# Mutating a minibinder against a GmrSD N-terminal domain protein

The starting design is a 68-residue, three-helix minibinder that sits mainly through helices 1 and 3 on a GmrSD restriction endonuclease N-terminal domain-containing protein from Gammaproteobacteria.

Target: MNSNEEKALIELESKKEKVEQKLKKFRKNISFQTREWSIESILEKFINPDDFDDEYSGELYIPDYQRKYKWNNKIASRFIESILIGFPIPYIFISNIESDDNEFDGRIEIIDGSQRIRALKYFINNKIILSDLKEVQELDGFTFNDLSIGVQRRFKRSTLRLVELLGDTESNESMRRDLFERINSGSVALNAMEQRRGTDYANSKFYKEVLVACVNNELFQKLAPLSDKKYEDKDREELVLRFFAYSEELDKYKGTVAPFLDSYLKSKKSINDDDILAKLLLKFTTMLEFVEKYFPSGFRKTPNSKVTYRTFFEAIAVGVTLALDNKPKLKPKNFVASWIFNDDFKKIIASDSANNTQKLKARIEYVKTKLLED

Starting binder: DDEEEEIKELEIKFLDKMRDFRLDGIEENNKEEFLEVQEIFEELLEKSPSIELFINFVQFQKLYFGYD

Here is the predicted structure of the unmutated complex.
């Protein structure tokens, strides 16, 4: 082997290593398989940790960190109802197990779905009396055995959809735990502001001094109650960001929300002028004070609503601000109650494709126009 | 390249609809919007499958059904 042959061999080995690393990365990102199993098949494989078990029975098991059954009878009953009426239910996540121990090698771990599988086991074993049903209330008080034999047979044959994870999850318990936590803690899609926080935009004075201050505003929280406390801060950030972006740059909106909001944040990245930041904060607080004074339900759909709908917030908050831009000392001539609860407004608000440019502008313009009417 | 841009637009639409569904609140009568999100999910699954897509969709499904 001469010097040139040695150099070529070394270069080939380095290239092989780089290719292997890249291929491993691709396999990790797409290594999964979908499956459809009948309830009957799932339960035949399933080891319920609440039963004292034969160590040699069943291949489908719940890991230790998921062992508690936490569903109340209402949640379990409504899950069972969904199956009975053929409504789609969430995918179950599972992983094959690679182990040096022959007793555990080739078993299947439930990554997500243990509560659902347990509820099915308990229902078939007559441990659940259906209650608080929404669709078929006539089944309240029924156990599985109270169902007709035909319904019982169809229930057992009903299929569930599963995602079987392959590759690194098969030998890595820590990765399976991380996936469980990601599935149950909140999605990236539902936490778009969390993704934006991971960028240079989140370090801006606009984000830290204006957006955060608006989210923490007590009048905003009073006028716009949110239903899910787990995500409340992040949902408020999204609403506030939409307020600023739509009220300042509505003419640039092209029907796709995320790029529009990202572009707006980028435009605010380098603002260091405290007077500009204070004016933005004042814009939001002035809008809130106007809504408190003139809107009997704040941002809610009705006086009795305990939740705020995004489309109502957008229409009212942006509409008010644009009206005040037109007429800073605006006092509405007509009572807001005379039009905010009308079917005309509800029709404009309640529509498919609410992010469509014309529909977004229409709901904002309706509020603005009604406030400015003589 | 045209396919990549179509996938990106579909991913953005998917994320926007899921986010709006949360912000609109959970109501019994949101079935049509749930089915729209499911249709977008199925198109993405066909064109650009990933574990992240399934995680996001299952989180959405759990939100719709109220499973915590």

Binder helix 1 makes mostly charged contacts around target E238, R242 and R310. Helix 3 lies along a more hydrophobic surface that includes target F32, P90, Y91, F93 and I183, with some support from helix 2. All structures and outcomes here are computed, with each variant judged by a modelled interface score rather than an experiment. Mutations always refer to the binder.

## D20L and E27I

This pair is predicted to impair binding. Binder D20, in helix 1, forms salt bridges with target R242 and R310 and a hydrogen bond with N355. Leucine can make none of these and only grazes the three residues. Loop position 27 has no lasting contact before or after, so the lost carboxylate is the likelier cause.

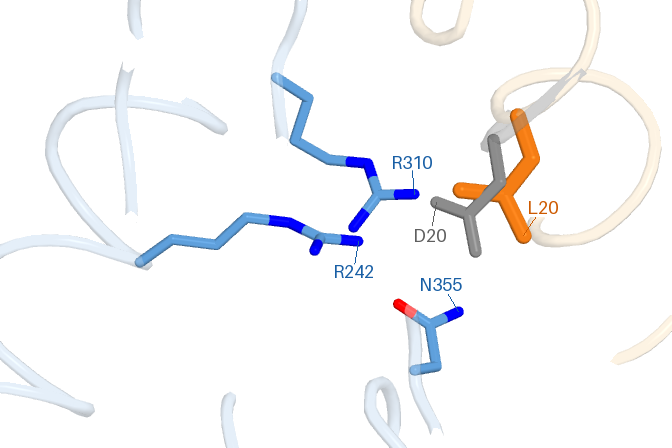
D20L beside target R242, R310 and N355, with the old side chain gray, the new one orange and target residues blue. The close-ups each come from a single predicted structure, whose polar contacts are dashed; a bond that most other predictions lack is treated as absent in the text.

## I55L and Y64W

The variant underperforms the starting design in silico. In helix 3, I55 rests against target F93 and I183, whereas leucine meets R182 and V188. Tryptophan at 64 loses the tyrosine's contact with target F87, and the binder shifts. Side-chain shape seems to matter as well as hydrophobicity, though either mutation could be responsible.

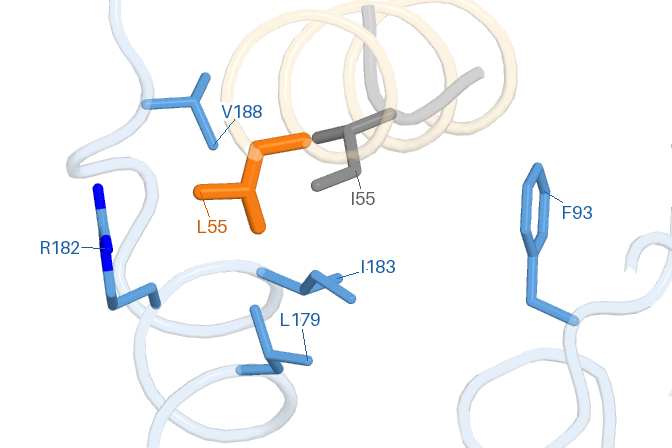
I55L with target F93, L179, R182, I183 and V188.

## D20N and E52K

Together these are predicted to be deleterious. Asparagine at 20 hydrogen-bonds to target R242 but cannot form the two salt bridges. Lysine at 52, in helix 3, gives up the salt bridge to target R182 and finds no stable partner. The pose also moves. Removing two acids that face arginines plausibly explains the result.

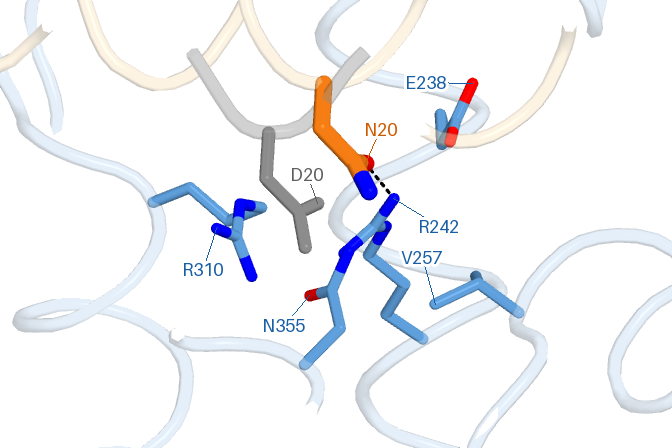
D20N with target R242, R310 and N355.

## R19E and S50W

This variant is inferior by the score. Binder R19, in helix 1, pairs with target E238 while sitting near the like charges of R196 and R242. Glutamate gains hydrogen bonds to target N191 and A192, but loses the salt bridge and lies near acidic D235 and E238. In the loop, S50 only brushes target F32, while tryptophan leans on R27. The charge reversal may cost more than the new contacts return.

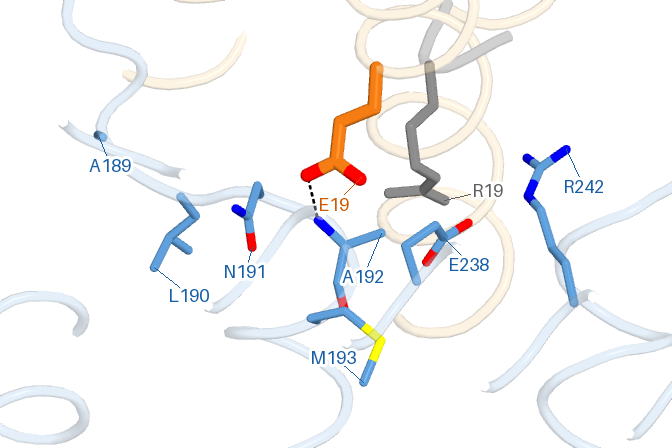
R19E with target N191, A192, E238 and R242.

## D16N and E52Q

Swapping both acids for amides is predicted to destabilize the complex. Binder D16, in helix 1, hydrogen-bonds to the backbone of target V257 and A258, and asparagine loses both bonds, perhaps because it is a poorer acceptor. Glutamine at 52 still reaches target R182, but with a hydrogen bond in place of a salt bridge. Both losses could contribute.

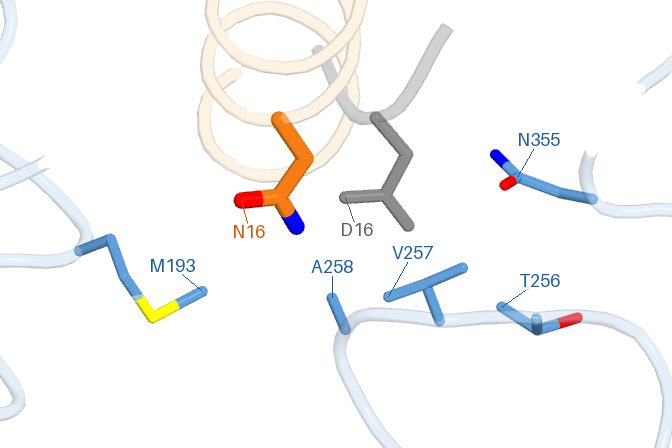
D16N with target M193, V257 and A258.

## F34L and F65I

The pair underperforms in silico. Position 34, in helix 2, moves from target F87 to P88. Binder F65, in helix 3, spans the target loop from F87 to P90, while isoleucine reaches only P90, and the pose changes. The broad aromatic rings probably cover this loop better than smaller aliphatic groups.

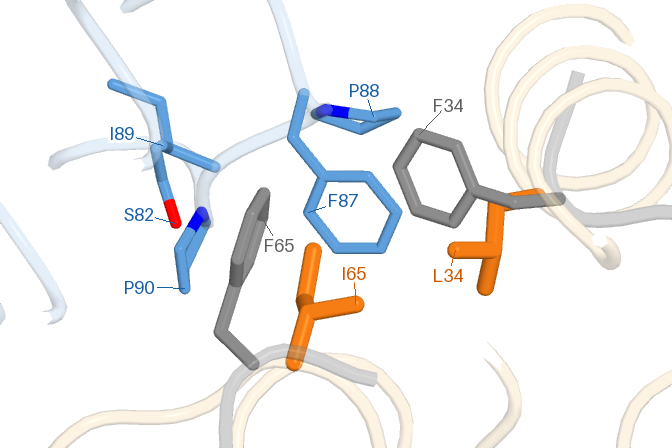
F65I and F34L with target F87, P88, I89 and P90.

## E32N and Q59R

These mutations are predicted to impair binding. Position 32 in helix 2, previously without a steady partner, gains a hydrogen bond to target D352. Arginine at 59, in helix 3, keeps the glutamine's contacts with target R182, I183 and G186 and adds S187 and V188. These local gains do not explain the outcome, although contacts with target F87 and L165 are lost elsewhere.

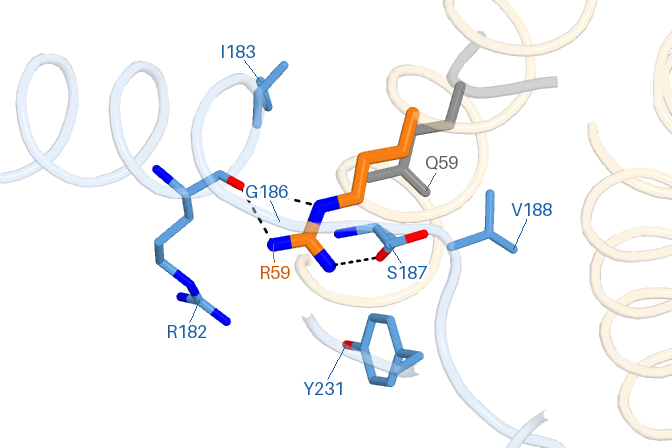
Q59R with target R182, I183, G186, S187 and V188.

## D20E and I55E

By the score, this variant is far inferior to the starting design. Glutamate at 20 keeps target R242 and N355 but loses R310. Glutamate at 55 leaves target F93 and I183 to pair with R182, and the binder repositions. Putting a charge into a hydrophobic contact is a likely cost, though it is not tested alone.

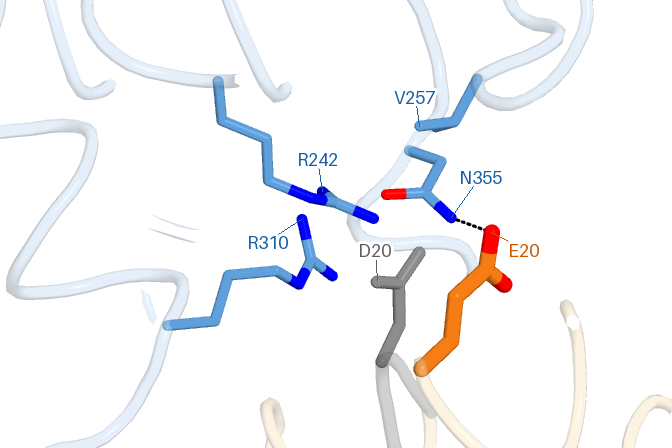
D20E with target R242, V257, R310 and N355.

## V58N and K62F

This helix 3 pair is predicted to improve binding and becomes the current lead. V58 contacts target Y91 and F93, while asparagine sits against P90 and Y91 and hydrogen-bonds to the Y91 backbone. K62 has a salt bridge to target D112 and a hydrogen bond to N184, but lies close to positively charged R116. Phenylalanine trades these for packing against target P90 and I183.

Added hydrophobic contact, relief of repulsion and the new backbone bond may all help, even though binder Q61 loses two hydrogen bonds to the target backbone. The credit cannot be divided between the mutations.

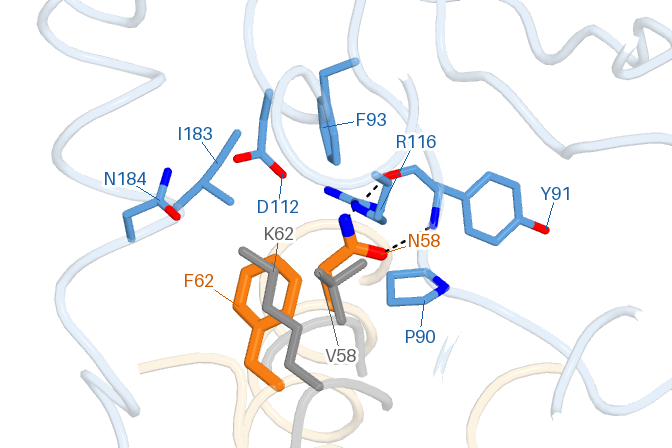
K62F and V58N with target P90, Y91, D112, R116 and I183.

## D20S and E52Q

Added to the current lead, these are predicted to be deleterious. Serine at 20 hydrogen-bonds to target R242 and N355, and glutamine at 52 to R182, but all three salt bridges at these positions disappear. Neutral hydrogen bonding again looks like a poor substitute for charge opposite these arginines.

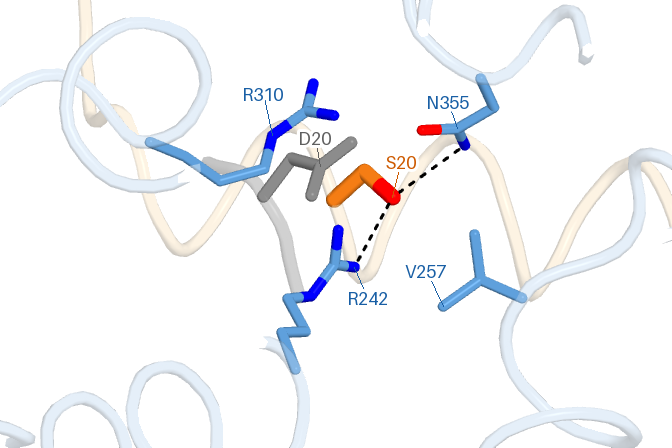
D20S with target R242, R310 and N355.

## N29S and F65L

The variant is inferior to the current lead by the score. In the lead, binder loop residue N29 makes a backbone hydrogen bond to target K134, which is absent with serine. Leucine at 65 retains target F87 and P90 but loses S82. This fits a preference for phenylalanine at 65, although the loop change may matter too.

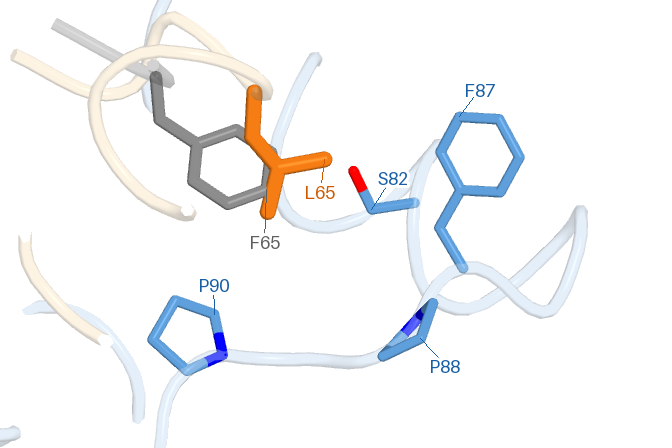
F65L with target S82, F87, P88 and P90.

## Q38S

This single mutation is predicted to destabilize the complex. Binder Q38, in helix 2, lies against target P88, and serine scarcely reaches it. The shorter side chain probably leaves a gap, and some helix 1 packing is lost as well.

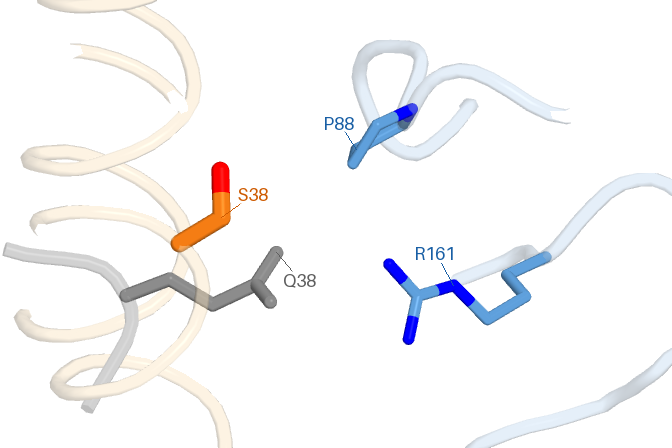
Q38S with target P88 and R161.

## I26P

Proline outperforms isoleucine in silico, and joins V58N and K62F in the current lead. Position 26 lies in the loop after helix 1, and its backbone hydrogen-bonds to target K134 with either residue, so the contacts do not explain the gain. Proline might hold the loop in a suitable conformation.

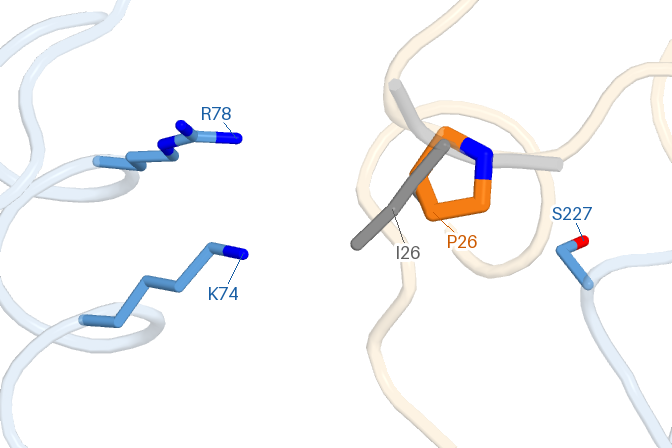
I26P with target K74, R78 and S227.

## Y67F

The mutation is predicted to be neutral and is not carried forward. Near the binder's C terminus, either ring nestles against target W71, I75, F79 and P90. The ring appears to do the work, with little contribution from the hydroxyl.

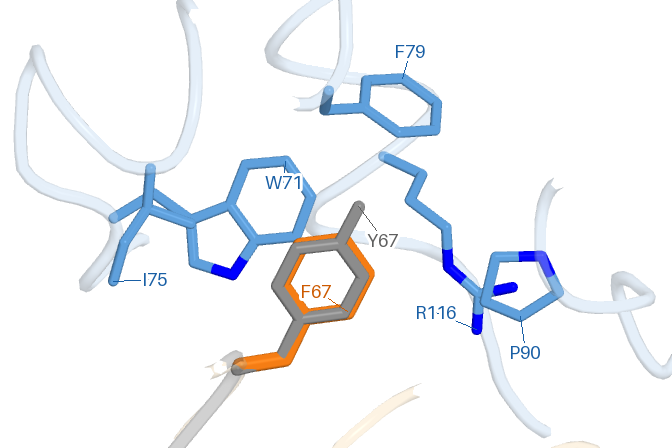
Y67F with target W71, I75, F79 and P90.

## D20E and F57W

This pair is about level with the current lead by the score, and is not kept. Glutamate at 20 preserves the salt bridges to target R242 and R310 and the hydrogen bond to N355. In helix 3, tryptophan at 57 packs against target Y91, which phenylalanine only skims in the lead. Unless the two effects cancel, either acid suits position 20. That points toward I55E in the earlier large drop, though the backgrounds differ.

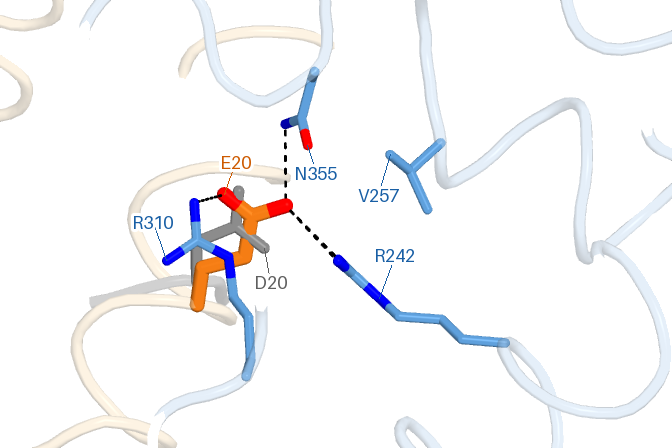
D20E with target R242, R310 and N355.

## The resulting design

The best design carries I26P, V58N and K62F. It is far superior to the start by the score, and its interface is predicted with confidence.

Final binder: DDEEEEIKELEIKFLDKMRDFRLDGPEENNKEEFLEVQEIFEELLEKSPSIELFINFNQFQFLYFGYD

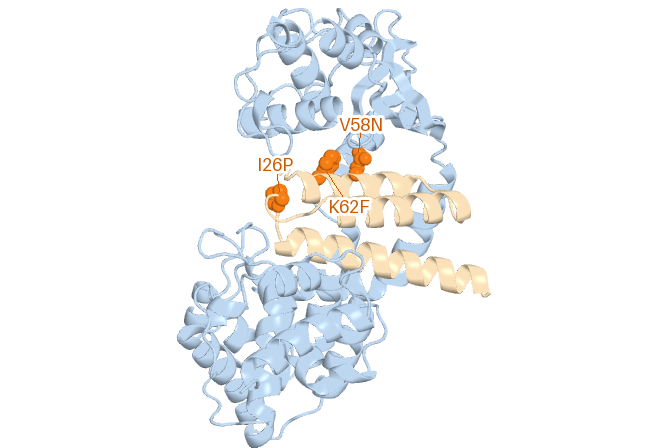
The final complex, with the target pale blue, the binder pale orange and the side chains that differ from the start as orange spheres.

## What this target wants from a binder

The predictions favor acids at binder position 20, facing target R242 and R310, at 16, facing the backbone of V257 and A258, and at 52, facing R182. They also favor keeping binder R19 opposite target E238.

Along helix 3, they favor isoleucine at 55 against target F93 and I183, asparagine at 58 together with phenylalanine at 62 around target P90, Y91 and I183, and the original Y64 and F65 over target F87. Binder F54 packs extensively but is untested. Elsewhere, tyrosine or phenylalanine serves at 67, glutamine is preferred to serine at 38, and proline to isoleucine at 26.

The predictions disfavor neutralizing or reversing the paired charges, placing a charge at 55 and shrinking the aromatics at 34 and 65. Most of these preferences come from paired mutations, so they are less firmly assigned than those at 26, 38 and 67.